# Designing a nanobody against a Planctomycetaceae penicillinase repressor

The target is a penicillinase repressor from Planctomycetaceae, or possibly one domain of it. The site is a largely helical surface with an adjoining loop.

Target sequence: MPPKQYHVTDTELLVLQVLWERSRATTREVCDEIYPEGSTSQYYTVQKLLERLESRNCVERDRSQRVHIFSATIDRETLIQERLRGLSDSLCGGSVIPMLTGLIQMRRWTTAEQKQLNQLLEEVSGKKSKRN

Starting nanobody (VHH): QVQLQQSGGGLVQAGGSLRLSCAASGRTSRIPTSGWFRQAPGKEREFVGGIRIRFGTTTYADSVRGRFTISRDDAKATVYLQMNSLKPEDTAVYYCATRVRDYEGGHYEPTRIWGQGTQVTVSS

A model of the two together, with the target as the first chain:
């Protein structure tokens, strides 16, 4: 069974982030959010990025109006999971433990964040005693 | 609702340095990009460089690449333009600009807000 892979470049990710924030956007709107200059060449770059994302089923285009409107079909959580799976496979031999260890050690955690993490770990394990 | 207040500028000899500041006030929470533009006498306004606020990535016009650096202080809602190795052809009025995003009602408003302008003069 071939693996499903949504490899999104860093520039394509900028486009998706605009679409996740705006829900729907034209090419000009995406360009203005990404490029401070907003030049004609940058506009065509965004147009090509949107068309590539559309061909990979990461965005969809509403053609009902003269100016086409794009929206993301892939959600942020799905993309995160696909990128984490790719990192796990390439750097960690399919294990997520080294990656989780790195994430946990990257920053200080508030008490509220620690509780959320512990609850998540209990949900993922499937084996837990009921606590409050 | 967003206002931009510029500071810095002035007269400097060729080879010198200046730092311009652009402080945003008002409703600044969703500014996606900020940019610097300049206009020399008798010329059209041209892009100098810009920054994507959320990601911190910068871009520069070829004429200033390697000499100018854009940075920011998020706590002060301020963007800086550090100009090094200044040349007489850098003489211009410098403007900062930003786009404002209206999240109320979801309406996109591609309005660019400009600072008041700061004269930079580089003598030979």
């Amino acid at each position: 069974m071939p693996p499903k892979q949504y490899h999104v470049t860093d520039t394509e990710l900028l486009v998706l982030q605009v679409l996740w924030e705006r829900s729907r956007a034209t090419t000009r709107e995406v360009c203005d959010e990404i490029y401070p200059e907003g030049s004609t060449s940058q506009y065509y770059t965004v147009q090509k990025l949107l068309e590539r994302l559309e061909s990979r089923n990461c965005v969809e285009r509403d053609r009902s109006q003269r100016v086409h409107i794009f929206s993301a079909t892939i959600d942020r959580e799905t993309l995160i999971q696909e990128r984490l799976r790719g990192l796990s496979d390439s750097l960690c031999g399919g294990s997520v433990i080294p990656m989780l260890t790195g994430l946990i050690q990257m920053r200080r955690w508030t008490t509220a964040e620690q509780k959320q993490l512990n609850q998540l770990l209990e949900e993922v394990s499937g084996k837990k005693s009921k606590r409050n | 609702q967003v206002q931009l207040q510029q500071s810095g500028g002035g007269l400097v000899q060729a080879g010198g340095s200046l730092r311009l500041s652009c402080a945003a006030s008002g409703r600044t929470s969703r500014i996606p990009t900020s940019g610097w533009f300049r206009q020399a006498p008798g010329k059209e306004r041209e892009f100098v460089g810009g920054i994507r606020i959320r990601f911190g990535t910068t871009t520069y016009a070829d004429s200033v690449r390697g000499r100018f650096t854009i940075s920011r202080d998020d706590a002060k809602a301020t963007v800086y333009l550090q100009m090094n190795s200044l040349k007489p052809e850098d003489t211009a009025v410098y403007y900062c600009a930003t786009r404002v995003r209206d999240y109320e009602g979801g309406h996109y408003e591609p309005t660019r807000i400009w600072g008041q302008g700061t004269q930079v003069t580089v003598s030979s």

The target's helices contribute Leu14, Gln17, Glu21, Arg22, Glu29, Asp32, Glu33, Ile34, Gln42 and Arg76, and the loop supplies Tyr35, Pro36, Glu37 and Gly38. Numbering is sequential along each chain and follows no antibody scheme.

However believable they seem, the structures and binding effects here are all computed, not measured. Each trial edits the running best binder, initially the starting nanobody.

## CDR2 and CDR3 side chains

Trial 1 changes both Arg99 and Arg101 to Leu in CDR3, and the predicted effect is negative. Neither this variant nor the starting design can be placed reliably on the target, so contacts cannot explain the difference.

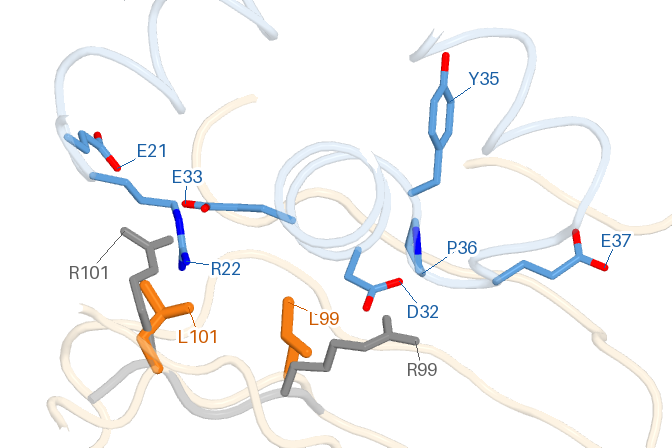
Arg99 to Leu and Arg101 to Leu, with old side chains in gray, new ones in orange, and target residues including Glu21, Asp32 and Glu33 in blue. These views use one predicted model apiece and draw its polar contacts as dashes; the description keeps to bonds found in a majority of the models.

Trial 2 pairs Arg52 to Asn in CDR2 with Arg101 to Lys. The predicted effect is positive, and both edits enter the running best. A credible binding pose now appears: Asn52 hydrogen-bonds to the backbone of target Glu33, while Lys101 forms salt bridges with target Glu21 and Glu33. A compact amide suits exposed backbone and a cation suits an acidic patch, but either edit could be responsible.

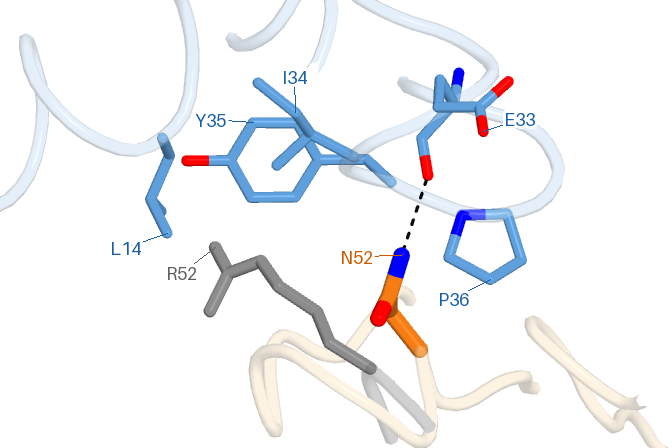
Arg52 to Asn, near target Glu33, Ile34 and Tyr35.

## Around the target's loop and glutamates

Trial 3, Thr59 to Lys in CDR2, has a negative predicted effect. Thr59 hydrogen-bonds to target Gln42 and the backbone of target Pro36, whereas the Lys variant has no dependable pose. Lysine may be too long for these close polar contacts, even on an acidic target.

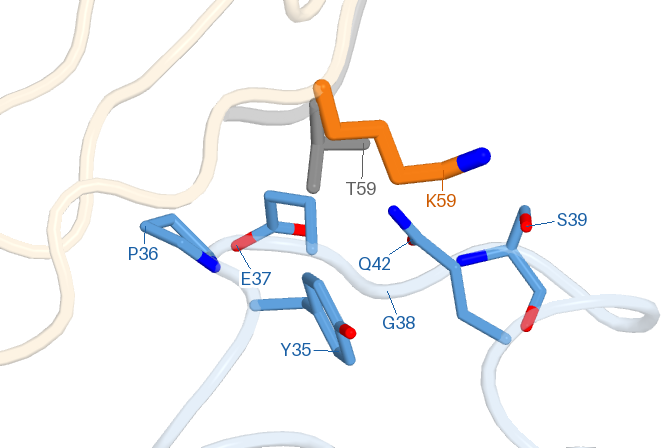
Thr59 to Lys, overlaid on the earlier pose near target Pro36, Glu37 and Gln42.

In trial 4, Thr33 to Leu in CDR1 accompanies Arg112 to Ile in CDR3, with a strongly negative predicted effect. In the running best, Thr33 rests against target Pro36 and Arg112 forms a salt bridge with target Glu37. The variant's placement is uncertain, so added bulk and lost charge are both suspects.

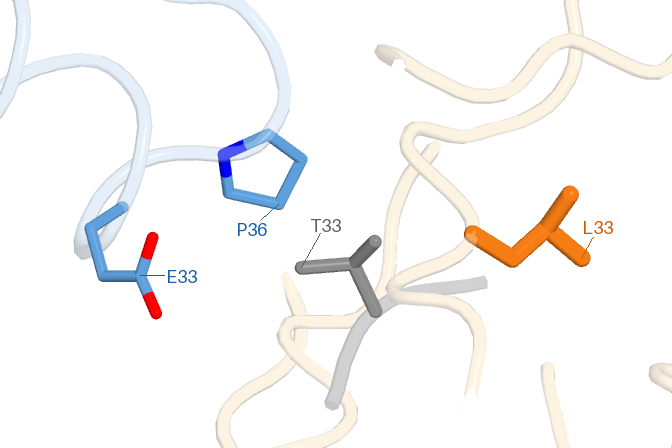
Thr33 to Leu, beside target Glu33 and Pro36.

Trial 5 combines Thr58 to Gly in CDR2 with Arg112 to Ser. The predicted effect is again strongly negative, and no clear pose emerges. Serine cannot replace the salt bridge to target Glu37. Thr58 bonds to target Gln42 through its backbone, which glycine retains, though extra flexibility might unsettle that contact.

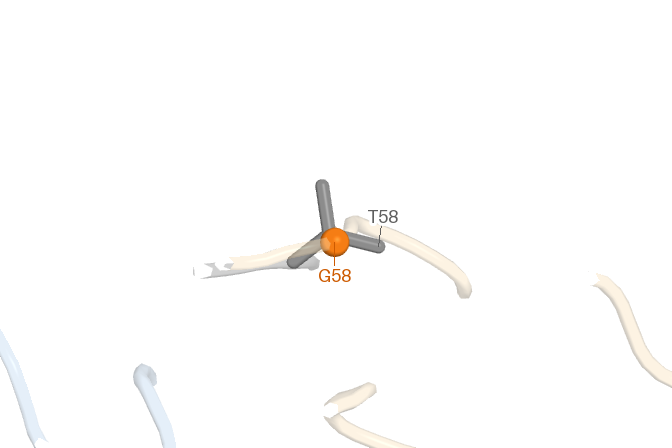
Thr58 to Gly, overlaid on the earlier pose, with no target residue close enough to show.

For trial 6, Arg54 to Asp in CDR2 plus Lys101 to Trp, the predicted effect is strongly negative. Both original residues form salt bridges with target Glu21, and Lys101 also reaches target Glu33. The variant cannot be positioned with confidence. Losing this charge pairing plausibly outweighs any relief of the repulsion between binder Arg54 and target Arg76.

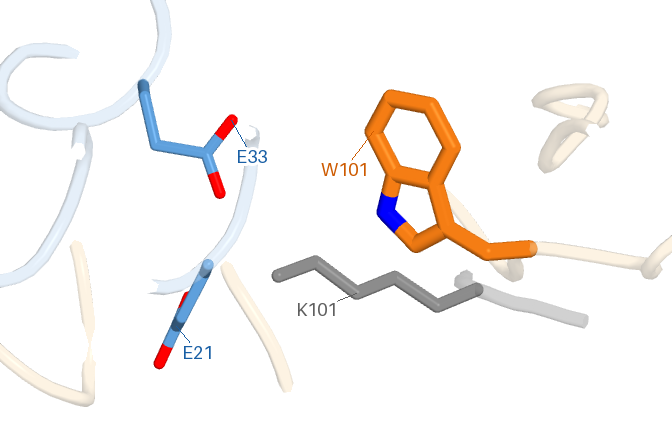
Lys101 to Trp, overlaid on the earlier pose beside target Glu21 and Glu33.

Trial 7 changes Asn52 to Met and Arg54 to His, giving a large negative predicted effect. The pose is again unresolved. Methionine cannot donate asparagine's hydrogen bond to the target Glu33 backbone, and the shorter, mostly neutral histidine is probably a poor partner for target Glu21.

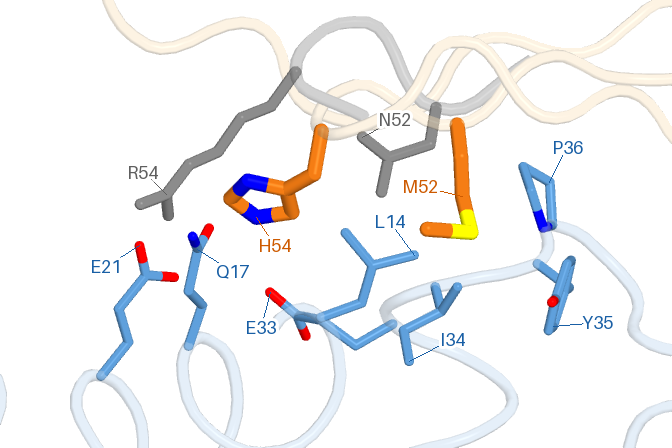
Asn52 to Met and Arg54 to His, overlaid on the earlier pose near target Gln17, Glu21 and Glu33.

Trial 8 brings Thr57 to Leu in CDR2 and Arg112 to Lys, and the predicted effect comes out negative. Thr57 lies against target Ile34 and Tyr35 and hydrogen-bonds to the Ile34 backbone. Leucine lacks its hydroxyl, while Lys112 keeps the charge that pairs with target Glu37 but changes its geometry. Without a trustworthy pose, the cause stays open.

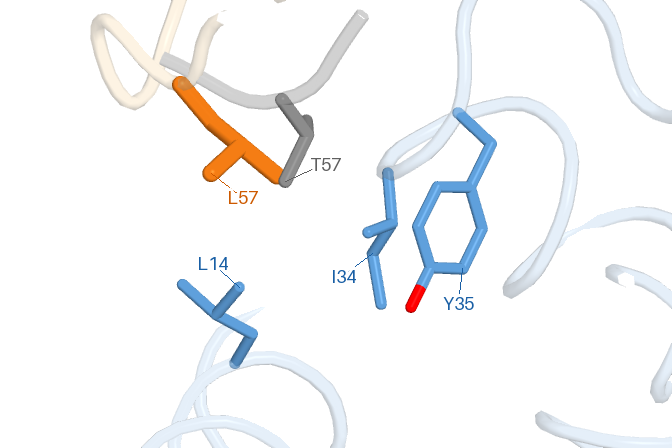
Thr57 to Leu, near target Leu14, Ile34 and Tyr35.

## CDR1 and CDR3 at the end of the target helix

Trial 9 is Pro110 to Leu in CDR3. Its predicted effect is positive, so Leu110 is carried forward. Proline makes no lasting target contact, whereas leucine settles against target Asp32 and Glu33. Even acidic residues offer carbon atoms to pack against.

The pose also shifts. Binder Pro32 meets target Glu33, framework Phe47 meets target Pro36, and binder Arg99 bonds to the target Asp32 backbone. Meanwhile, binder Asn52 and Thr57 lose their hydrogen bonds to the backbone of target Glu33 and Ile34, and binder Phe55 leaves Ile34. The gain may reflect this rearrangement as much as leucine's own contacts.

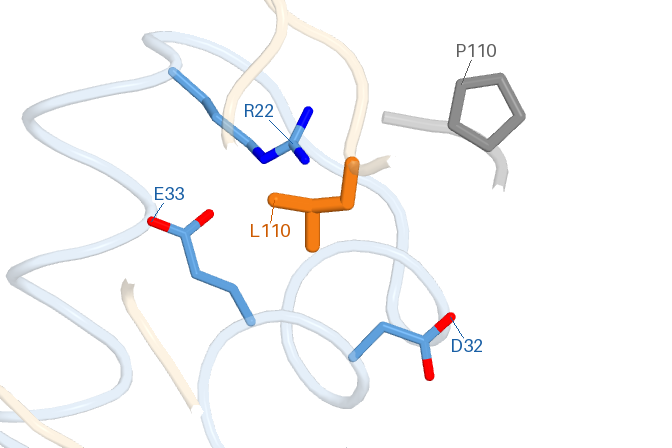
Pro110 to Leu, with the old binder overlaid on the new pose near target Arg22, Asp32 and Glu33.

Trial 10 couples Gly35 to Asp in CDR1 with Lys101 to Leu, and the predicted effect is strongly negative. Gly35 has no persistent target contact, but replacing Lys101 removes the charge that pairs with target Glu21 and Glu33. No reliable pose remains. The lost cation is a likely cause, though the added acid may contribute.

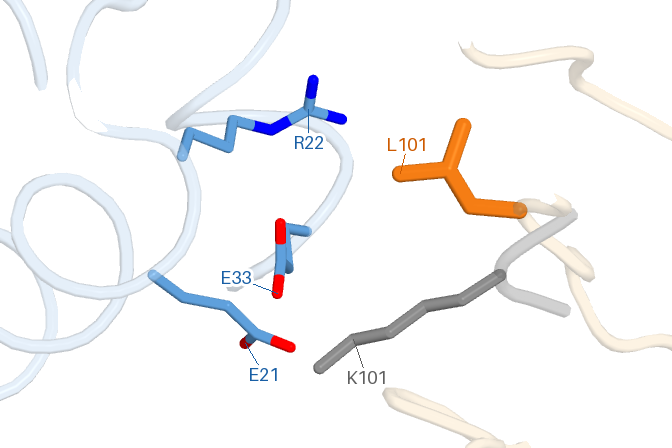
Lys101 to Leu, overlaid on the earlier pose near target Glu21, Arg22 and Glu33.

In trial 11, Thr33 to Trp alone gives a negative predicted effect. Tryptophan keeps threonine's contact with target Pro36, adds packing against target Tyr35 and bonds to the target Asp32 backbone. However, binder Phe47 loses its contact with Pro36, and binder Arg99 loses its bonds to the Tyr35 and Pro36 backbone. The large ring seems to gain contacts at its neighbours' expense.

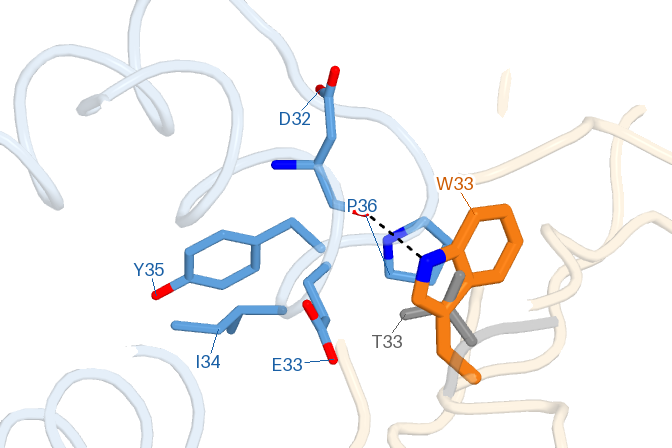
Thr33 to Trp, beside target Asp32, Tyr35 and Pro36.

Trial 12 changes Pro32 to Ala in CDR1 and Arg99 to Lys. The predicted effect is positive, and both join the running best. Ala32 gives up proline's contact with target Glu33. Lys99 keeps the hydrogen bonds to the backbone of target Asp32, Tyr35 and Pro36 and now leans on Pro36, but loses arginine's salt bridge and packing with Asp32 and its bond to the target Glu37 backbone.

Elsewhere, binder Asn52 regains the target Glu33 backbone and binder Thr59 meets target Tyr35. Lysine may fit the carbonyls at this helix end more neatly, or alanine may relax CDR1; the trial cannot separate them.

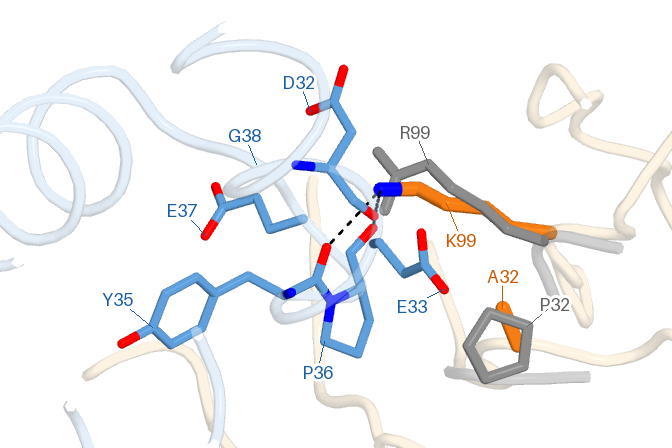
Pro32 to Ala and Arg99 to Lys, near target Asp32, Glu33, Tyr35 and Pro36.

Trial 13, Arg54 to Gln with Lys99 to Val, has a negative predicted effect. Arg54 bonds to and packs against target Gln17 and pairs with target Glu21, while glutamine only grazes Gln17. Val99 merely brushes target Asp32 and cannot supply lysine's hydrogen bonds. The contacts just gained by binder Asn52 and Thr59 also disappear, and both edits plausibly share the cost.

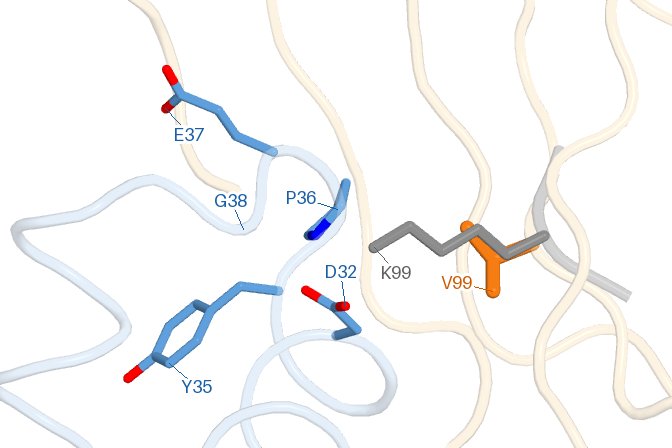
Lys99 to Val, near target Asp32, Tyr35 and Pro36.

## Aromatic side chains and their surroundings

With Lys99 to Met and Tyr108 to Glu in CDR3, trial 14 has a strongly negative predicted effect. Met99 touches target Asp32 but makes none of lysine's bonds to the backbone. Tyr108 lies across target Glu21, Arg22 and Glu33 and hydrogen-bonds to both glutamates. Glu108 gains a salt bridge with Arg22 but puts negative charge near Glu33, and binder Thr59 loses target Tyr35. The new ion pair apparently cannot offset these costs.

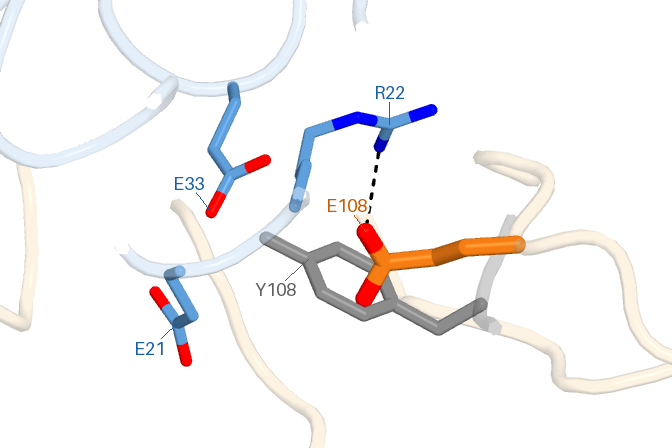
Tyr108 to Glu, beside target Glu21, Arg22 and Glu33.

Trial 15 makes the edits Ser34 to Phe in CDR1 and Ile51 to Val in CDR2. The predicted effect is roughly neutral, and neither is kept. Both positions only skim target Pro36 before and after, which may explain the indifference.

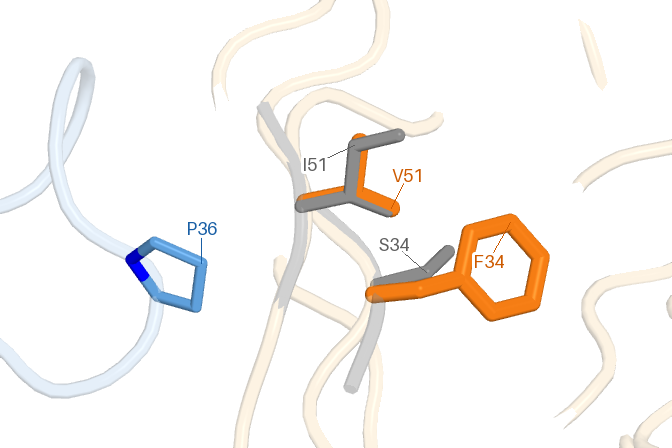
Ser34 to Phe and Ile51 to Val, near target Pro36.

Trial 16 joins Thr33 to Gly with Phe55 to Tyr in CDR2, for a large negative predicted effect. Either ring at position 55 sits against target Leu14 and Gln17. Gly33, however, loses threonine's contact with target Pro36, while binder Phe47 and Thr59 come away from target Pro36 and Tyr35. This points toward the glycine without excluding the tyrosine.

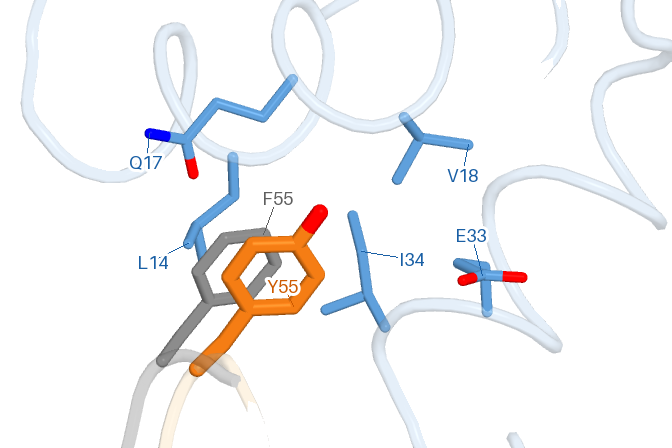
Phe55 to Tyr, near target Leu14, Gln17 and Val18.

In trial 17, the edit is Tyr108 to Ala, and the predicted effect is negative. The residue's backbone hydrogen bond to target Arg22 survives, but the ring's packing and the bonds to target Glu21 and Glu33 vanish. As a lone edit, this suggests that the tyrosine side chain itself contributes.

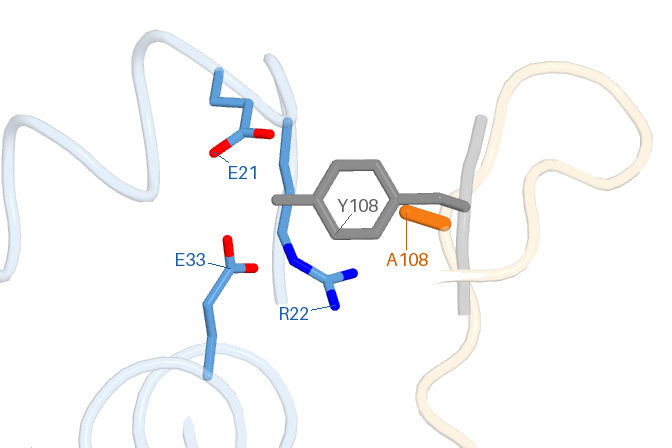
Tyr108 to Ala, beside target Glu21, Arg22 and Glu33.

## The whole interface

The overall best design comes from trial 12 and carries Pro32 to Ala, Arg52 to Asn, Arg99 to Lys, Arg101 to Lys and Pro110 to Leu. It is predicted to be far better than the start, with moderate confidence in its modelled interface.

Final sequence: QVQLQQSGGGLVQAGGSLRLSCAASGRTSRIATSGWFRQAPGKEREFVGGINIRFGTTTYADSVRGRFTISRDDAKATVYLQMNSLKPEDTAVYYCATKVKDYEGGHYELTRIWGQGTQVTVSS

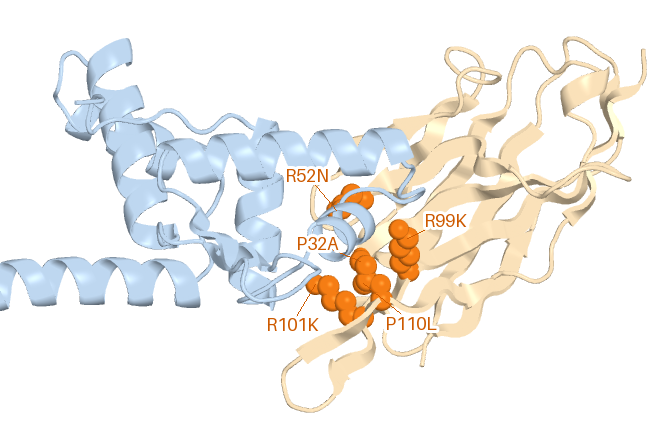
The final complex, with the target in pale blue, the binder in pale orange and side chains that differ from the start as orange spheres.

The predictions favor well-placed cations facing the target's glutamates: binder Lys101 at Glu21 and Glu33, and Arg54 at Glu21. They also favor hydrogen-bond donors, binder Asn52 and Lys99, along the target backbone from Asp32 to Pro36. These preferences rest on paired edits. Single edits more directly support binder Tyr108 for its ring and hydroxyl, Leu110 for nonpolar packing, and modestly sized threonines at 33 and 59 beside the target loop. Binder Phe47 and Phe55 add aromatic packing.

The predictions argue against hydrophobic replacements at binder positions 99 and 101, acids facing the target's glutamates, lysine at 59, and either extra bulk or no side chain at 33. Binder Arg112, which ends up bonded to the target Pro36 backbone, is probably best retained too, although it is never edited alone.